Scientist: The target is a DUF6883 domain-containing protein from the Microgenomates group, or possibly one domain of it: MYYVVGMKLPNGEVALVSTKKIKNYLLSIEHPVGKLKAKFFNTTGFSQKDAKKLEQLLLKIAAENELTEITSSEYGKKYIIEGTIKSSKGKSVRIQTIWIVETGKTRPRFITAYPV

The starting design is a 75-residue minibinder: MSIEDLLRRAARAYVRVNRGGDPDEAAEEIYKLALEEFGSEEKALQVVEKFFDLFRKGLVESFDEEMEELLRELQ

This is the structural model for those sequences.
Amino acid sequence: MYYVVGMKLPNGEVALVSTKKIKNYLLSIEHPVGKLKAKFFNTTGFSQKDAKKLEQLLLKIAAENELTEITSSEYGKKYIIEGTIKSSKGKSVRIQTIWIVETGKTRPRFITAYPV
Amino acid sequence: MSIEDLLRRAARAYVRVNRGGDPDEAAEEIYKLALEEFGSEEKALQVVEKFFDLFRKGLVESFDEEMEELLRELQ
Repeated sequence: MYYVVGMKLPNGEVALVSTKKIKNYLLSIEHPVGKLKAKFFNTTGFSQKDAKKLEQLLLKIAAENELTEITSSEYGKKYIIEGTIKSSKGKSVRIQTIWIVETGKTRPRFITAYPV
Repeated sequence: MSIEDLLRRAARAYVRVNRGGDPDEAAEEIYKLALEEFGSEEKALQVVEKFFDLFRKGLVESFDEEMEELLRELQ
């Protein structure tokens, strides 16, 4: 499957992000597994207090950025979107974000993010 | 538990997350299993990091081979 140039996440403007996952996993250096990702985000200038800010940056990526990849399965469609985030005190860094639209649903849901 | 059981469960989690499952949730499961198997947080995190690395590459055919190589090295 080739990726359509200029294609964006369907319904990206109404995408869902779990604030709990952002705060308690992705930005938590105390989480035994999540700390691997939290160390990356902390280096770029995001701490747990920045959970709402990171959430908004992820939502902006979902609404505005072009898709990198689409994968279909019986469970739904997985969308990969790369974007640049910048903290108020940190550097700009590029991340890969992963979203799912489950079969029978219309709104994409944030799954996770990685550094590129 | 054995490294063969750990590998089997990690491979099932890998397929699950490539079909839309949450890789962070799978990583938490794998961490717990690897900690039980090796008794070492450092080793368990190495297994989790390998899982994340392979997941970022998409669904790769080499998952079992690469993961098994690491697990035997950590024994």

Where do they meet?

Colleague: On the target, the site includes helical residues such as K21, Y25, V33, L36 and K37, strand residues such as S73, K78, I111, T112 and Y114, and the loop residues H31, P32 and Y75. The binder faces it with three helices and a loop. All structures and outcomes here come from comparing computer predictions, and none is measured.

Scientist: The first step combines D5E and V17A in binder helix 1. What's the binding verdict?

Colleague: Favorable: stronger predicted binding, so both are kept. Position 5 has no lasting target contact with either side chain. V17 only grazes target K78, whereas A17 hydrogen-bonds to it through the backbone, and binder F52 picks up target L36. A smaller side chain may let the backbone settle differently, but neither substitution can be credited alone.

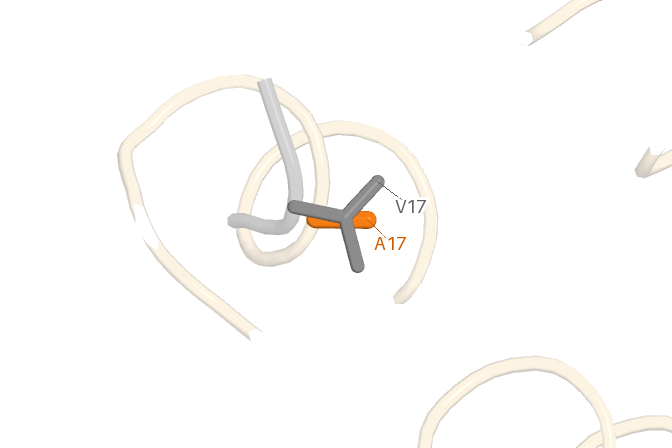
V17A, with the old side chain in gray and the new one in orange; target residues, blue in these close-ups, are too distant to appear here. Each close-up shows one of several predicted models, with close polar atoms joined by dashes; the text goes by what most predictions agree on, which may be fewer bonds.

Scientist: Does F52L, in helix 3, give a stronger binder than the best design so far, or a weaker one?

Colleague: A weaker one, by prediction, so F52 stays. Its ring rests against target V33, L36, K37 and Y114, while leucine keeps only a faint contact with Y114. Leucine is hydrophobic too, but apparently lacks the breadth to span this patch.

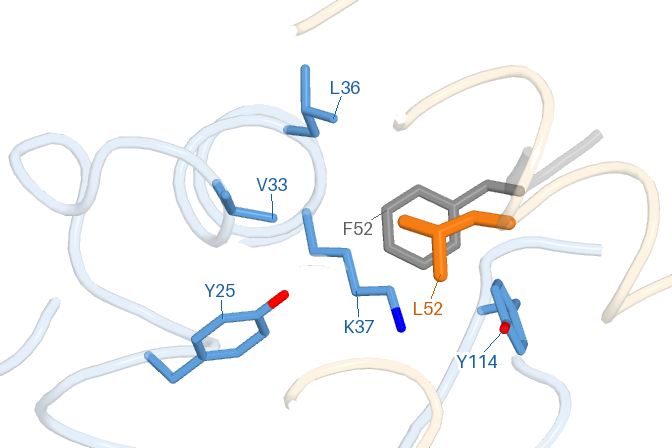
F52L with target Y25, V33, L36, K37 and Y114.

Scientist: What would you expect from Y31A in helix 2?

Colleague: Expect much weaker binding; we keep the tyrosine. It lies against target P32 and V33, and with alanine the complex can no longer be placed reliably. Aromatic rings pack well against proline, and a methyl group probably cannot replace that surface.

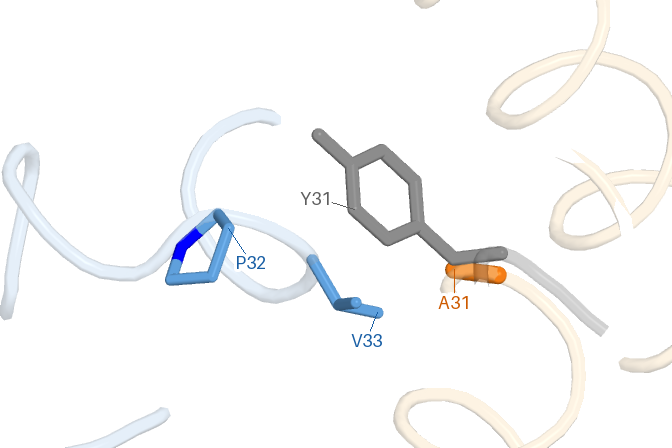
Y31A with target P32 and V33.

Scientist: Is the A27L variant, also in helix 2, worse at binding than the best design so far?

Colleague: No, it is predicted to be about equivalent, and A27 stays. Alanine brushes target V33, and leucine brushes both V33 and Y25. There seems to be room for the extra bulk, but no snug packing to reward it.

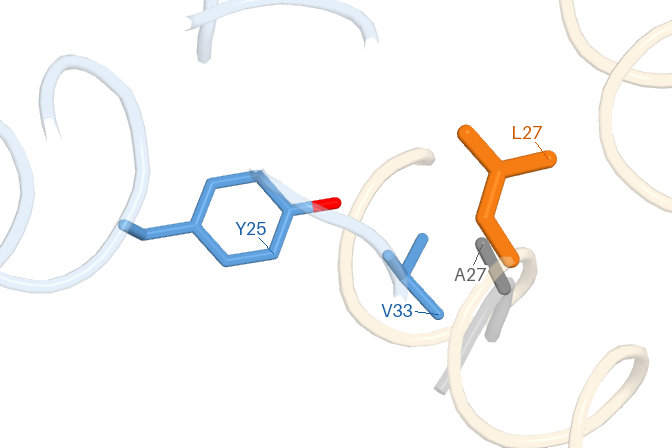
A27L with target Y25 and V33.

Scientist: How does R19L, in helix 1, look for binding?

Colleague: Promising: predicted binding improves, and L19 is carried forward. Arginine contacts target Y75 and makes a backbone hydrogen bond to S73. Leucine preserves both and also nestles against S73. The arginine has no salt bridge to lose, so a compact nonpolar side chain plausibly suits this spot better.

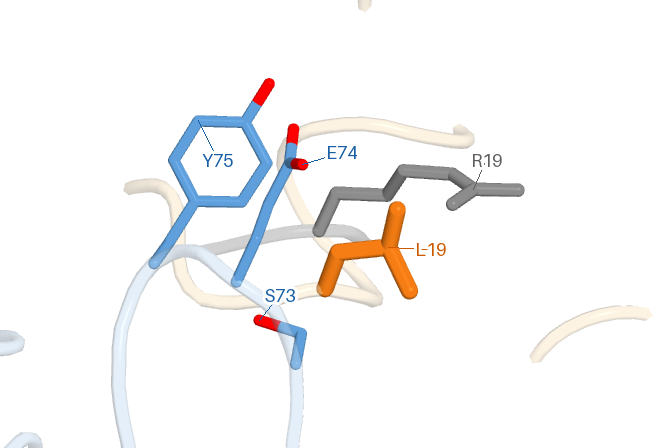
R19L with target S73, E74 and Y75.

Scientist: What's the verdict on L45D in helix 3?

Colleague: Very unfavorable: much weaker predicted binding, so L45 remains. Leucine lightly touches target P32, K35 and L36. Aspartate forms a salt bridge with K35, and binder F52 gains contact with target V33, so the contacts alone don't explain the drop. Perhaps stripping water from a charge beside nonpolar residues costs more than the bridge returns. Aspartate is also a poor helix former.

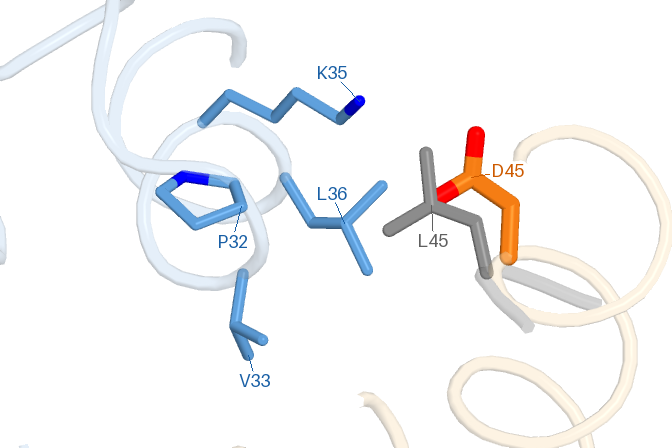
L45D with target P32, V33, K35 and L36.

Scientist: Is P23L, early in helix 2, a stronger binder or a weaker one?

Colleague: A far weaker one in the prediction, and it is dropped. Proline sits against target T112, whereas the leucine variant has no dependable docking arrangement. Proline's compact ring restrains the backbone, which may shape the start of this helix for a close fit.

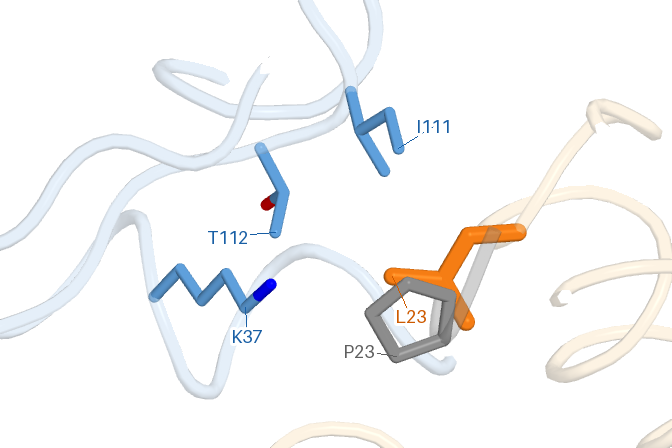
P23L with target K37, I111 and T112.

Scientist: What would you expect if D22T were made in the loop just before it?

Colleague: Expect binding to weaken sharply, so D22 is retained. Aspartate forms a salt bridge with target K21 and contacts I111. With threonine, it becomes unclear where the binder sits. Losing the negative charge is a likely cause, though a branched side chain could also disturb the loop.

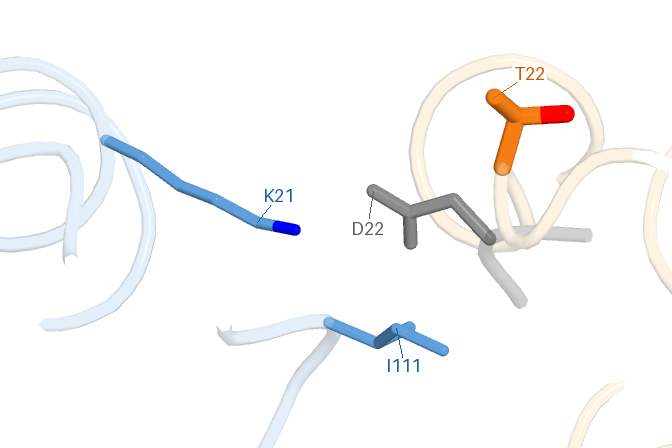
D22T with target K21 and I111.

Scientist: Is a variant with both D24N and A27T, in helix 2, worse than the best design so far?

Colleague: Yes, far worse by prediction, and neither is kept. D24 forms salt bridges with target K21 and K37, hydrogen-bonds to Y25 and T112, and lies against K21 and Y25. A27 merely skims target V33. The double variant yields no trustworthy complex. Asparagine cannot make salt bridges, so D24N is the natural suspect, but threonine's branching could strain the helix, and this step doesn't separate them.

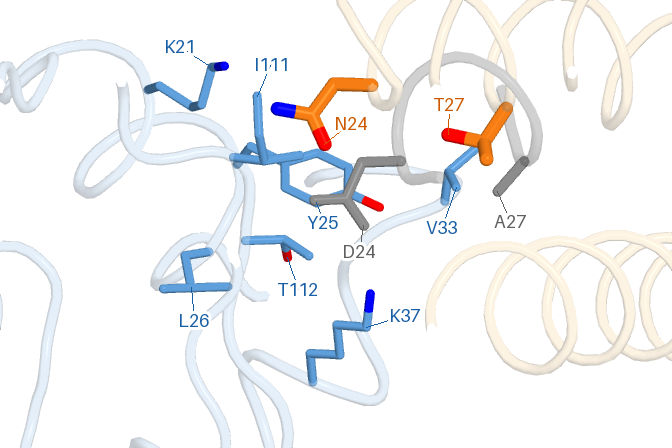
D24N and A27T with target K21, Y25, L26, V33, K37, I111 and T112.

Scientist: How does L45W look?

Colleague: Very poor; predicted binding deteriorates steeply, and leucine stays. Its light contacts with target P32, K35 and L36 give way to an uncertain placement of the whole binder. Tryptophan may be too bulky. Taken with the aspartate result, this suggests the position favors a medium-sized nonpolar side chain.

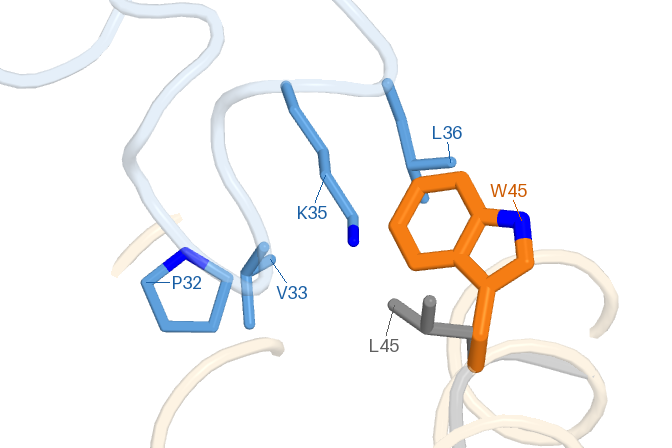
L45W, laid onto the earlier design's pose, with target P32, V33, K35 and L36.

Scientist: And the binding verdict on E28K in helix 2?

Colleague: Unfavorable: weaker modelled binding, so we stay with E28. Glutamate lies along target Y25, H31 and V33 and hydrogen-bonds to H31. Lysine still reaches Y25 and H31, but loses the hydrogen bond and the V33 contact. A positive charge may also be unwelcome at such a lysine-rich site.

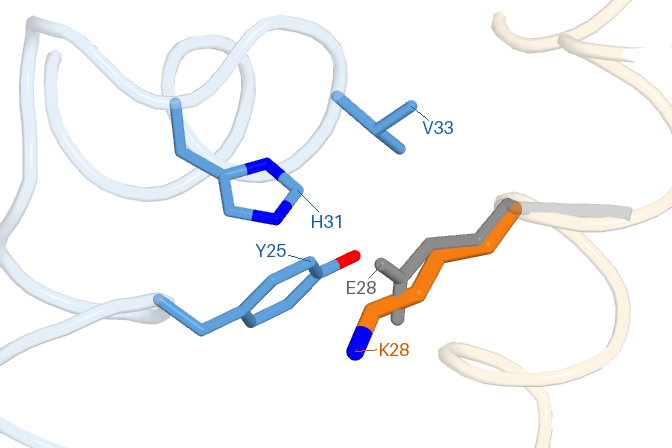
E28K with target Y25, H31 and V33.

Scientist: Which describes V48A in helix 3, stronger or weaker than the best design so far?

Colleague: Stronger, according to the prediction, and A48 is adopted. Valine only grazes target V33 and L36, and alanine grazes just V33. The gains appear nearby: binder L45 now presses against target K35, and F52 against target V33. Trimming the side chain may let helix 3 settle closer.

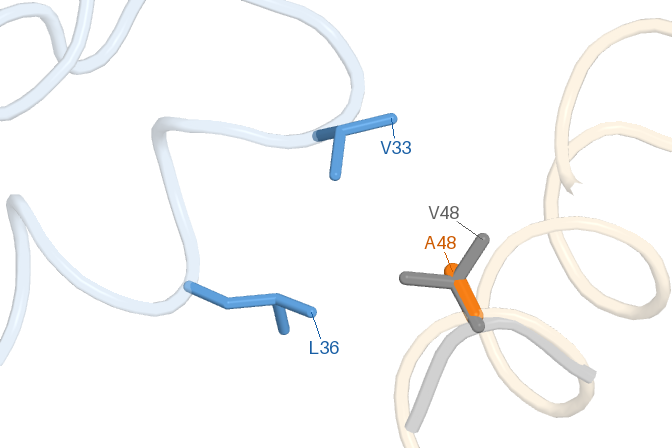
V48A with target V33 and L36.

Scientist: What would you expect from F52L now that A48 is in place?

Colleague: Expect much weaker binding, a larger setback than before, so F52 stays. Here phenylalanine covers target V33, L36 and K37, while leucine hardly reaches V33. Binder A48 gains packing with V33, but binder N18 loses its backbone hydrogen bond to target K78, P23 loses target T112, and E28 loses target Y25. The ring seems to help seat the whole binder.

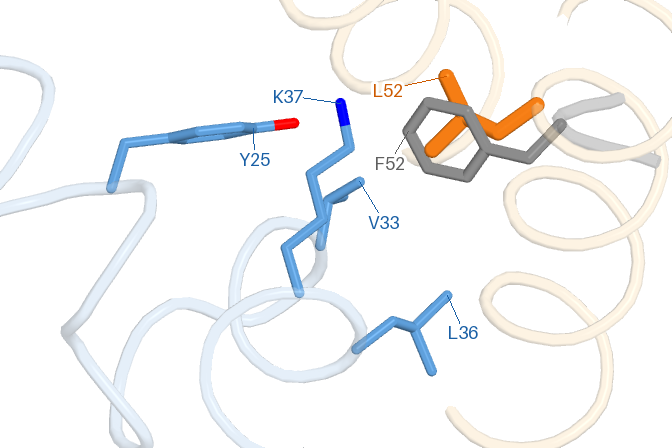
F52L with target Y25, V33, L36 and K37.

Scientist: Is the F55H variant, in helix 3, worse at binding?

Colleague: No, it is predicted to be better, and H55 is carried forward. Phenylalanine contacts target I98, whereas histidine rests against Y114 and hydrogen-bonds to it. Binder F52 also regains Y114. Backbone hydrogen bonds shift too: binder A17 and G21 gain them with target K78, while N18 loses its bond to K78 and L19 its bond to S73. A polar ring plausibly suits a tyrosine neighbor, since it offers both packing and hydrogen bonding.

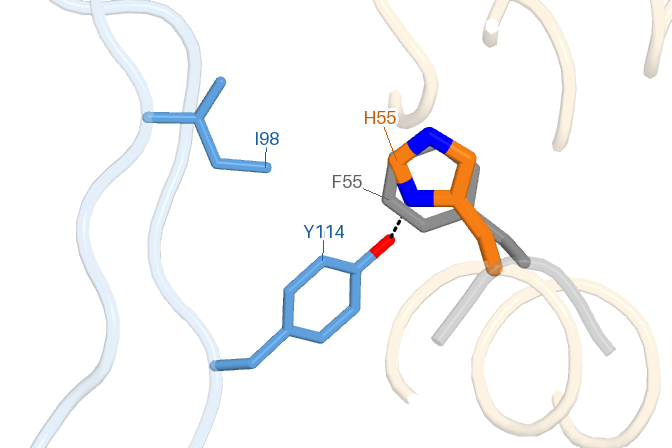
F55H with target I98 and Y114.

Scientist: How does F52R look for binding?

Colleague: Very poor; predicted binding falls a long way, and F52 is retained. The ring spans target V33, L36, K37 and Y114, but with arginine no credible complex emerges. Arginine would bring positive charge to a largely nonpolar patch beside K37. Like leucine, it presumably cannot stand in for the aromatic surface.

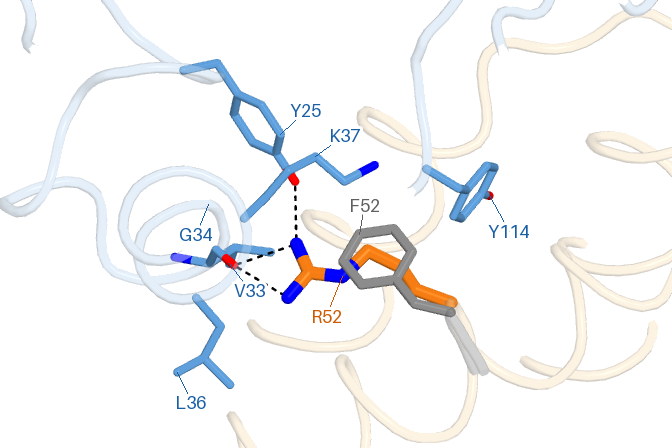
F52R with target Y25, V33, G34, L36, K37 and Y114.

Scientist: What's the verdict on P23M?

Colleague: Unfavorable: weaker predicted binding, so proline stays. P23 fits against target I111 and T112, while methionine only brushes Y114. Binder L19 recovers its backbone hydrogen bond to target S73, which evidently doesn't compensate. Both methionine and leucine fall short here, suggesting that proline's shape and rigidity matter more than hydrophobicity.

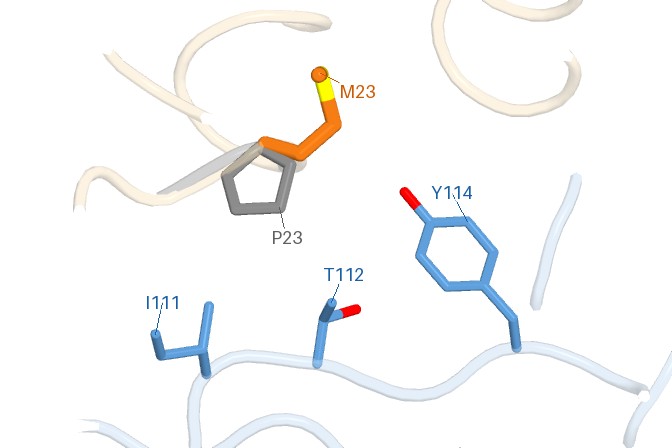
P23M with target I111, T112 and Y114.

Scientist: Which design comes out best overall?

Colleague: The one carrying D5E, V17A, R19L, V48A and F55H. It is predicted to bind far better than the starting design, and its interface is modelled with confidence. Its sequence is: MSIEELLRRAARAYVRANLGGDPDEAAEEIYKLALEEFGSEEKALQVAEKFFDLHRKGLVESFDEEMEELLRELQ

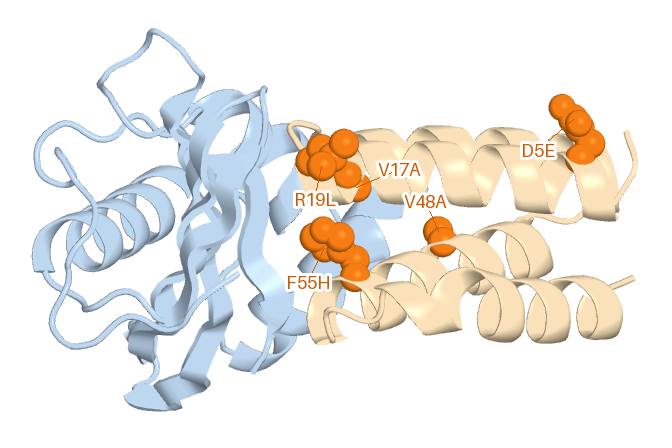
The final complex, with the target in pale blue, the binder in pale orange and the side chains that differ from the start as orange spheres.

Scientist: So what does this target want from a binder?

Colleague: The predictions favor acidic residues around the start of helix 2. Binder D22 pairs with target K21, and D24 with K21 and K37, although D24 is never changed alone. Between them, a compact proline at 23 fits target I111 and T112. Further along, glutamate at 28 is preferred to lysine beside target Y25 and H31.

They also favor aromatic rings at binder 31, over target P32 and V33, and at 52, across V33, L36, K37 and Y114. Histidine at 55 suits target Y114. Leucine works at 19, against target S73 and Y75, and at 45, against K35 and L36. Alanine is favored at 48, and possibly at 17, where the backbone meets target K78.

The changes to avoid, on these predictions, are shrinking or charging the rings at 31 and 52, removing or reversing the acidic charges, swapping P23 for a longer side chain, and putting an acid or a very bulky ring at 45.